Mutations in a nanobody designed against an immunoglobulin V-set domain

The target, an immunoglobulin V-set domain-containing protein from Osteoglossocephalai, has the sequence: MVMLQAWYTPSLDISKNVVIWTFGTNKSTPVINFSSGKVGYGQNVFAKRVGFTAEMPSANLSIYINNTQESDSGRYACLVVVPGGEFISGQLSLNVKVPPSPPSAP

The binder, a nanobody, starts as: QVQLVESGGGLVQAGGSLRLSCTASGRTSGIDLMAWFRQAPGKEREFLATVLWSAGAAYYMDSVKGRFTISRDKGKNTVYLQMDSLKPEDTAVYYCTALDLGEPPIQYWGQGTQVTVSS

Modelled complex:
Amino acid sequence: MVMLQAWYTPSLDISKNVVIWTFGTNKSTPVINFSSGKVGYGQNVFAKRVGFTAEMPSANLSIYINNTQESDSGRYACLVVVPGGEFISGQLSLNVKVPPSPPSAP
Amino acid sequence: QVQLVESGGGLVQAGGSLRLSCTASGRTSGIDLMAWFRQAPGKEREFLATVLWSAGAAYYMDSVKGRFTISRDKGKNTVYLQMDSLKPEDTAVYYCTALDLGEPPIQYWGQGTQVTVSS
Repeated sequence: MVMLQAWYTPSLDISKNVVIWTFGTNKSTPVINFSSGKVGYGQNVFAKRVGFTAEMPSANLSIYINNTQESDSGRYACLVVVPGGEFISGQLSLNVKVPPSPPSAP
Repeated sequence: QVQLVESGGGLVQAGGSLRLSCTASGRTSGIDLMAWFRQAPGKEREFLATVLWSAGAAYYMDSVKGRFTISRDKGKNTVYLQMDSLKPEDTAVYYCTALDLGEPPIQYWGQGTQVTVSS
């Protein structure tokens, strides 16, 4: 399991904010979202492995990814759409590595 | 360096439909999503719907889910808002916005188009 940490400082009621997590340098792969009062998932390899760490809505936007693989490595973006038109965004990189095999014992 | 031009607003009877368009020009290759907002007289601006530009995934506010549909045509650099079952409460100036999620992020706004729903 890997956690992608994100949070923001809300100025007003957050219950109507839209939260969208994406993966990829072109931000084309939807990972998870919170909109219309509900958590939603992309139709892709993340859908059964990802969740918000906090009960949504929350200013804590962190997500977990279970059963992480090297192919999960890359750029993630999180954005918040505030009803008044402000966008809040952040990006981070995840690097998932397989440890080297230990040397064989003689 | 992106310009957004909305069109398709006008006067419509309650229960009717209207389709808004917003065309982006300039350096549009960096746009990651587009969205529609509206502002009624005496009210704060309200988010309606957004679409991820590349994936086409759409997200809606509860107040319009089921009545409004956002879509995009990448070949025309255009986002649409199909508005059905219109009510007098939908009367507002409708704004298009585009977001480039670079570092720093850049947000572009159109000038708005008026929608008036008569009873």

The site lies mainly on target strands, where I20, P30, L79, V81 and F87 offer nonpolar surface, and extends to the G24–S28 and P83–G84 loops. At the outset, binder CDR1 touches target K27 and F87, CDR2 covers I20, T22 and P30, and CDR3 reaches R75, L79, F87 and Q91. The framework lies against V18, S36 and P83–G85. Residues are numbered sequentially, not by an antibody scheme.

All structures and binding changes described here are computed predictions, not observations. Each candidate carries mutations in the template, the best binder so far.

1. The D32W+T50F+Y59Q candidate probably binds less strongly than the starting template. In CDR1, W32 extends from target K27 to T22, A77 and L79. In CDR2, F50 presses on target I20, while Q59 trades tyrosine's packing on I20 and N33 for a hydrogen bond to N33. Binder L101 loses target L79, so the added bulk may displace useful contacts.

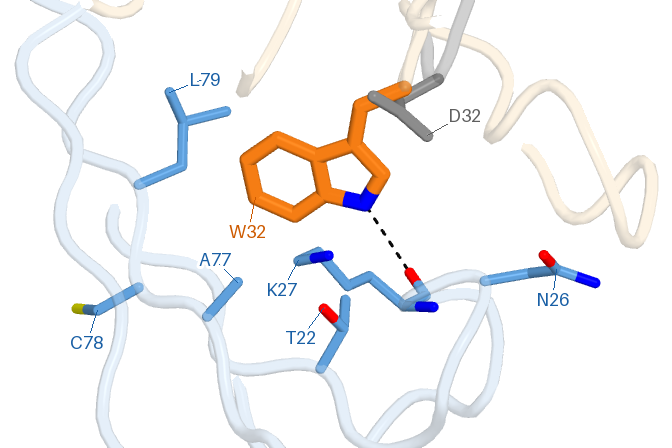
D32W (old side chain gray, new orange) is shown with target T22, K27, A77 and L79 (blue). Dashes in these pictures mark polar contacts in a single prediction; the description keeps to bonds found in a majority of the models.

2. Predicted affinity following S54E+A58T+E103D is roughly maintained, and the template stays. Binder position 54 moves from target S28 to K27, and position 58 makes no lasting contact as either residue. The shorter D103 gives up the salt bridge to target R75, which suggests that this pairing is dispensable or is offset by other changes.

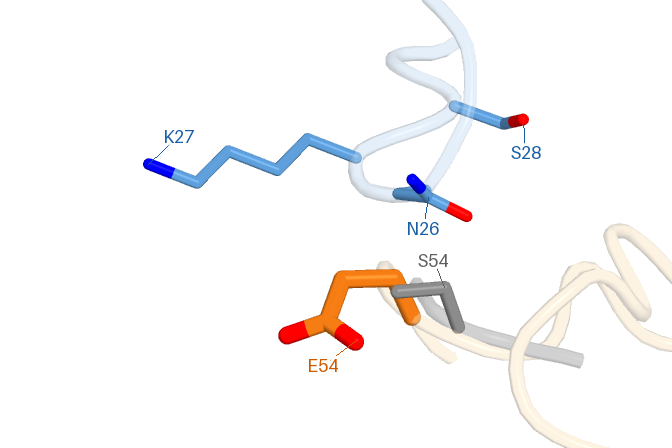
S54E is shown with target N26, K27 and S28.

3. The D32L+Y59F+L101P+E103Y candidate underperforms the template in predicted binding. Binder F59 preserves the packing on target I20 and N33, and L32 exchanges K27 for L79. In CDR3, P101 keeps its backbone hydrogen bond to target Q91 but leaves K27 and L79, plausibly because proline lacks leucine's reach. Y103 finds no stable partner.

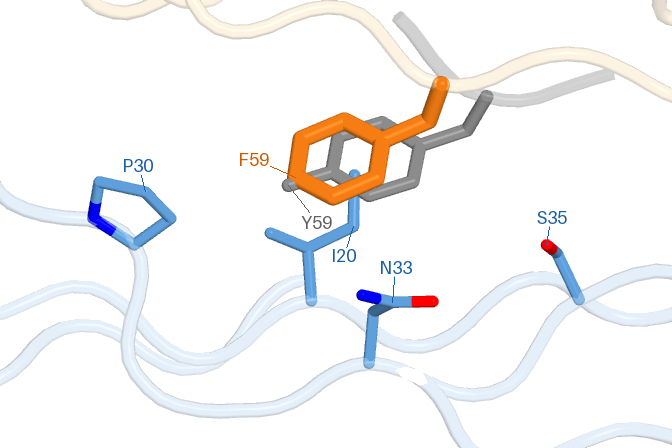
Y59F is shown with target I20, P30, N33 and S35.

4. The computed effect of L52Q+G102Y on binding is negative. Binder L52 rests on target T22 and P30, whereas Q52 only hydrogen-bonds to the S28 backbone. Y102, like glycine, merely grazes target Q91. Nonpolar packing seems to be surrendered for little return.

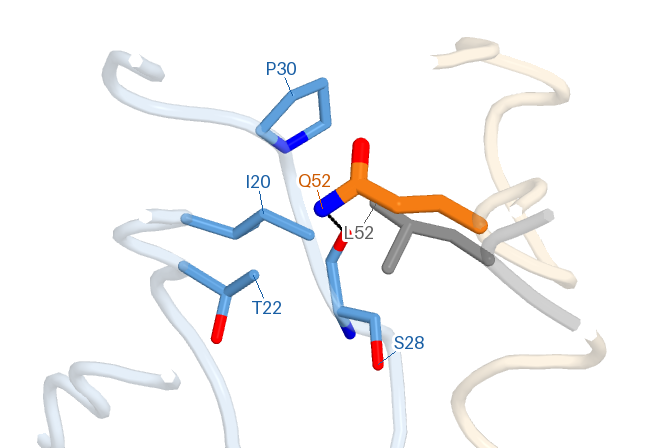
L52Q is shown with target I20, T22, S28 and P30.

5. For D32N+S54D, the predicted verdict is stabilizing for binding, and this candidate becomes the template. Binder position 32 leaves target K27 and hydrogen-bonds to S28, while position 54 moves from S28 to K27. The pair relocates a negative charge, perhaps giving both the lysine and the serine better partners. Binder A35 and Q107 also gain contacts with target F87.

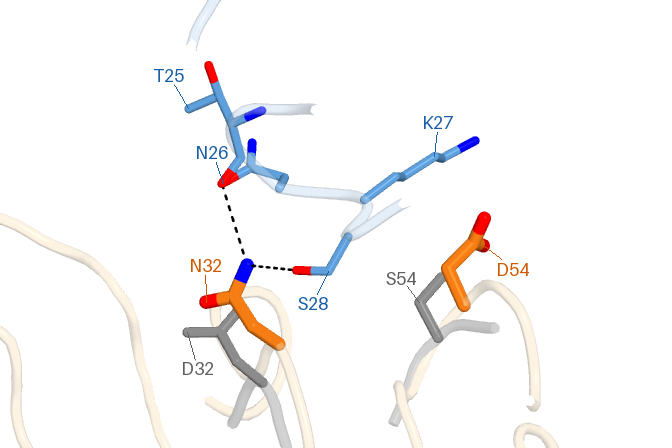
D32N and S54D are shown with target T25, N26, K27 and S28.

6. A35D+L52P+L99V counts as a large predicted loss for binding. No reliable complex emerges, so only the old contacts offer clues. Binder A35 and L99 both touch target F87 in the template, and L52 covers T22 and P30. A carboxylate beside the phenyl ring, or a proline constraining CDR2, could each be costly.

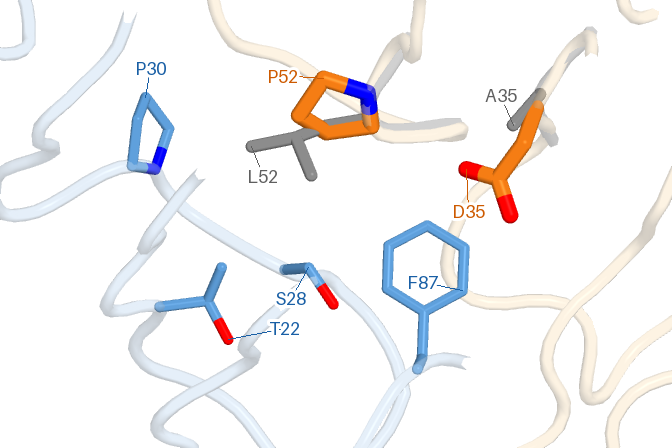
L52P and A35D, laid onto the template's pose, are shown with target T22, S28, P30 and F87.

7. The L52P+D54S+Y59R+L99F candidate probably binds far less strongly, and its placement is also uncertain. It replaces the CDR2 side chains that meet target T22, P30, K27, I20 and N33, along with a CDR3 contact to F87. Proline at 52 is common to this candidate and the last, but both also alter L99.

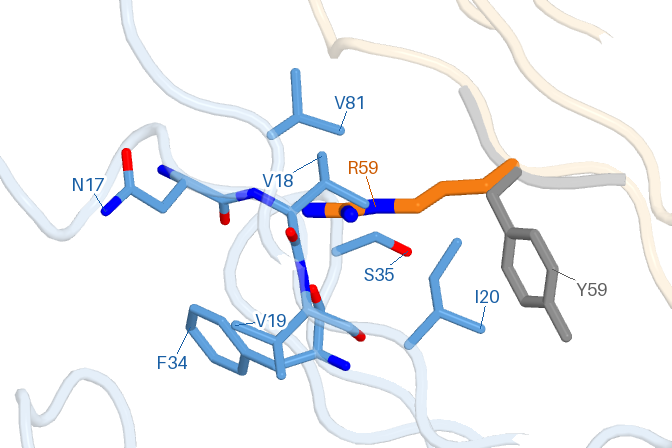
Y59R, laid onto the template's pose, is shown with target V18, I20, S35 and V81.

8. Predicted affinity increases following D100K+G102F+I106V, and all three mutations are carried forward. Binder G102 offers only a backbone hydrogen bond to target Q91, whereas F102 lies against T25, R75, Y76, A77 and Q91. Positions 100 and 106 have no steady contact before or after. The new ring is therefore the likeliest contributor, although it is not tested alone.

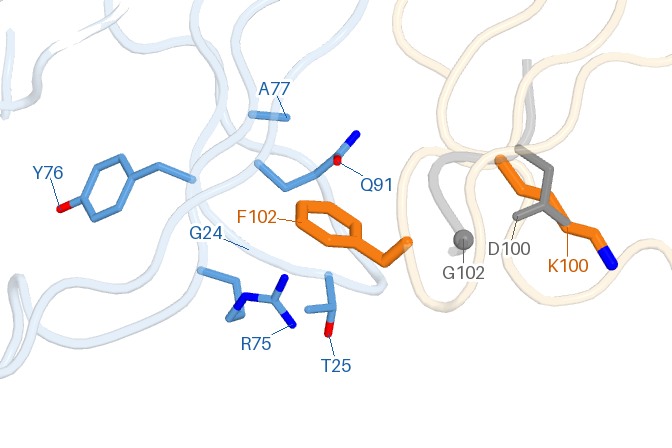
G102F and D100K are shown with target T25, R75, Y76, A77 and Q91.

9. Modelled binding of T50F+Y59S falls far short of the template's. Binder F50 reaches target I20, but S59 abandons I20 and N33 and only brushes V18 and S35. Framework contacts with target S36 also weaken. As in candidate 1, a ring at 50 apparently cannot replace the one at 59.

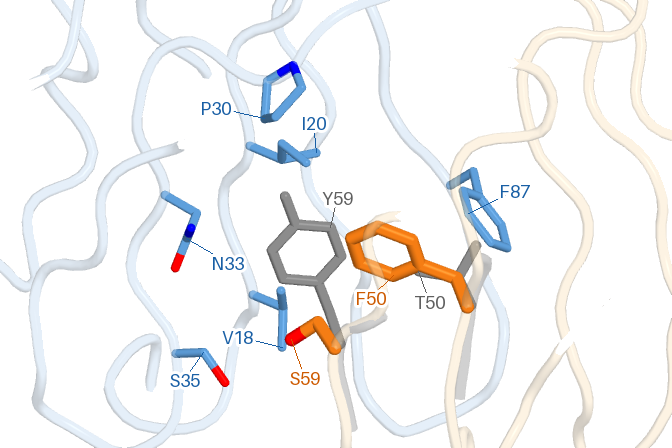
Y59S and T50F are shown with target V18, I20, N33, S35 and F87.

10. The predicted effect of T50A+A58T+E103R+Q107N is positive, making this the new template. Binder N107 hydrogen-bonds to the backbone of target F87, which Q107 only skims in the preceding template. Framework R45 and F47 gain contacts with target G85 and F87, respectively, while A50 and T58 contribute little directly. R103 forfeits the salt bridge to target R75, so that pairing appears unnecessary.

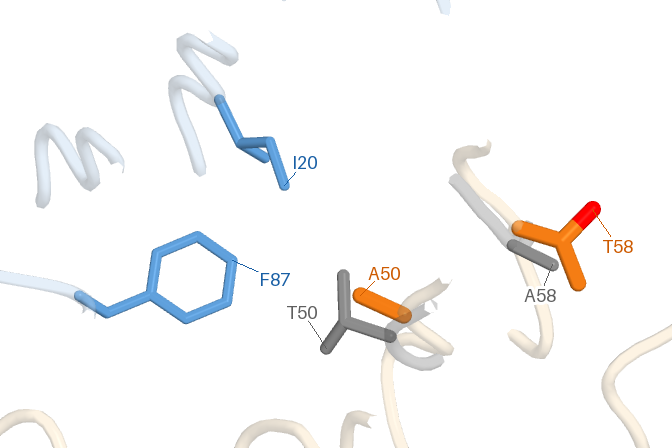
T50A and A58T are shown with target I20 and F87.

11. L33A+L101V+F102Y+N107R is computed to be strongly destabilizing for binding. Binder A33 and R107 both keep contact with target F87. However, V101 retains A77 but loses L79, and Y102 slips off R75 and A77. Tyrosine also makes little contact in candidate 4, hinting that its hydroxyl fits poorly here.

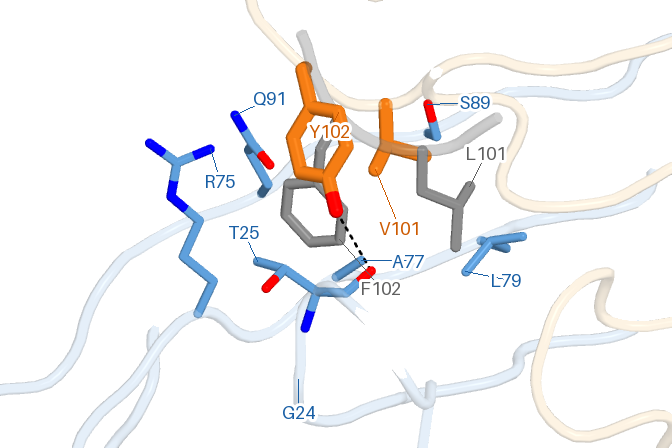
L101V and F102Y are shown with target T25, R75, A77, L79 and Q91.

12. Y59F+L99V+L101D amounts to a heavy predicted loss for binding. Binder F59 and V99 keep their target partners, but D101 loses A77, L79 and the hydrogen bond to Q91. A charge is probably ill suited to this nonpolar patch. The binder also shifts, bringing its R103 near the like-charged target R75.

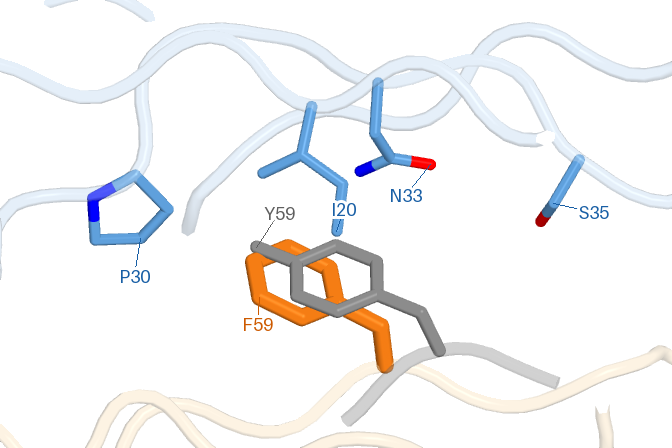
Y59F is shown with target I20, P30, N33 and S35.

13. The L52W+Y59Q+L101S candidate probably binds much less strongly. It yields no trustworthy pose, so new contacts cannot be assigned. Polar residues replace the side chains covering target I20, A77 and L79, and a bulky ring replaces the leucine over T22 and P30. Any of these could be responsible.

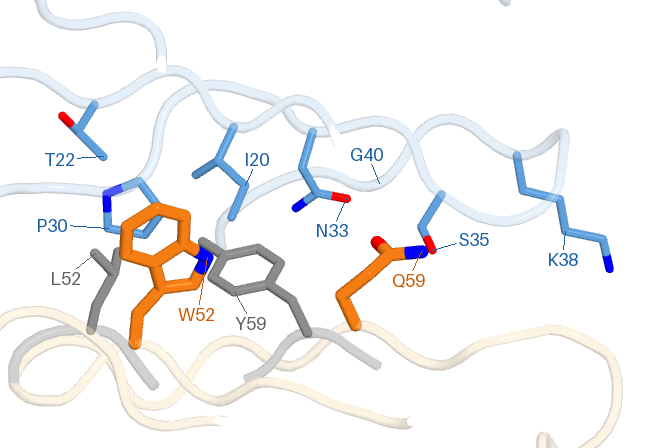
L52W and Y59Q are shown with target I20, T22, P30, N33 and S35.

14. Predicted affinity decreases following L52W+P105F. Binder W52 keeps target T22 and P30, adds I20, S28 and T29, and hydrogen-bonds to T22. F105 lies on target F87, I88 and S89, where proline makes little contact. These gains do not explain the decline, although binder F37 and R45 lose contacts with target G85.

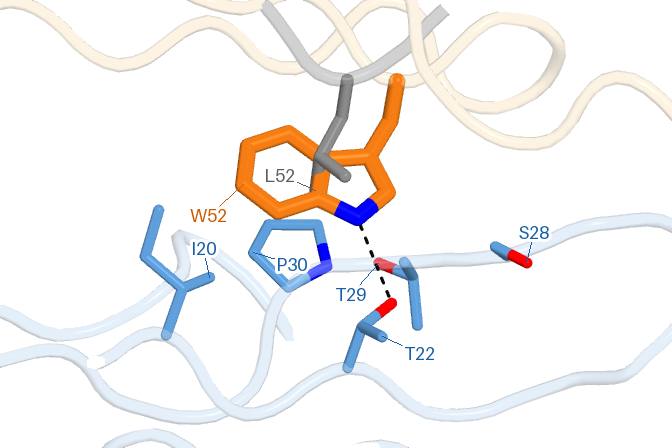
L52W is shown with target I20, T22, S28, T29 and P30.

15. The L99W+N107V candidate greatly underperforms the template in predicted binding. Binder W99 adds target L79 to its F87 contact, while V107 packs on F87 without asparagine's hydrogen bond. Binder L33 loses F87, and R45 loses a hydrogen bond to G85. Crowding around the target's phenyl ring is one possible cause.

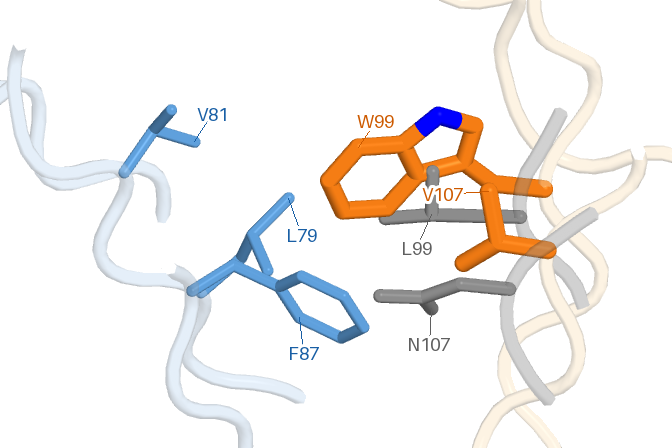
L99W and N107V are shown with target L79, V81 and F87.

16. The modelled effect of D54L+Y59W+F102V+N107Q is strongly negative. Binder L54 still touches target K27 but cannot complement its charge, and V102 gives up T25, R75 and A77. W59 keeps tyrosine's partners, and Q107 adds contacts with target G85 and E86. The missing ring at 102 and lost charge at 54 may outweigh those additions.

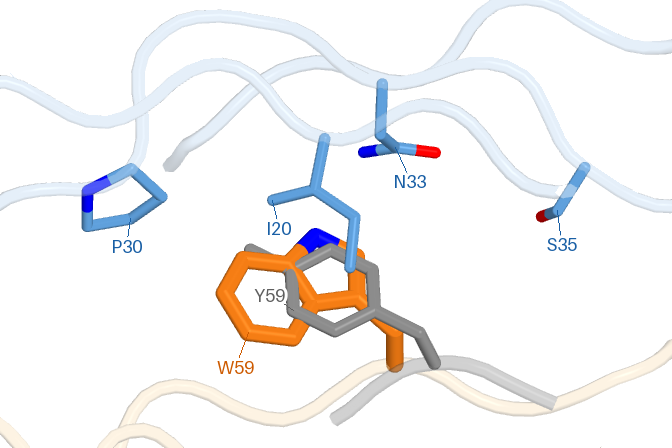
Y59W is shown with target I20, P30, N33 and S35.

Candidate 10 is the best design overall, with a confidently modelled interface and far better predicted binding than the start. It carries D32N+T50A+S54D+A58T+D100K+G102F+E103R+I106V+Q107N, accumulated from candidates 5, 8 and 10.

Its sequence is: QVQLVESGGGLVQAGGSLRLSCTASGRTSGINLMAWFRQAPGKEREFLAAVLWDAGATYYMDSVKGRFTISRDKGKNTVYLQMDSLKPEDTAVYYCTALKLFRPPVNYWGQGTQVTVSS

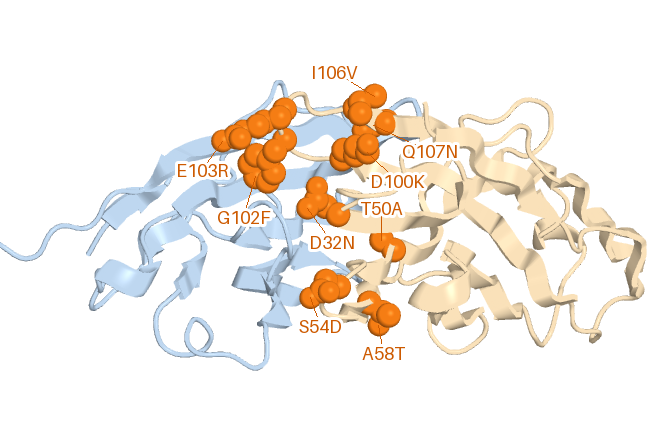
The final complex shows the target in pale blue, the binder in pale orange and the side chains that differ from the start as orange spheres.

Because mutations always arrive in groups, the preference at each position is an inference. The predictions favor well-fitted nonpolar side chains over the target's strands: binder L52 on T22 and P30, Y59 on I20 and N33, L101 on A77 and L79, and F102 against T25, R75, A77 and Q91. Target F87 is best enclosed by binder L33, F37, F47 and L99. At the margins, the predictions favor short polar residues, with binder N32 bonding to target T25 and S28, D54 beside K27, and N107 bonding to the F87 backbone. A salt bridge to target R75 appears optional.

Every candidate that replaces binder L52, Y59, L99, L101 or F102 is predicted to bind less well, even when the replacement touches more of the target. The predictions thus argue against shortened or polar side chains at 101, tyrosine or valine at 102, proline at 52, and large rings at 32, 50, 52 or 99.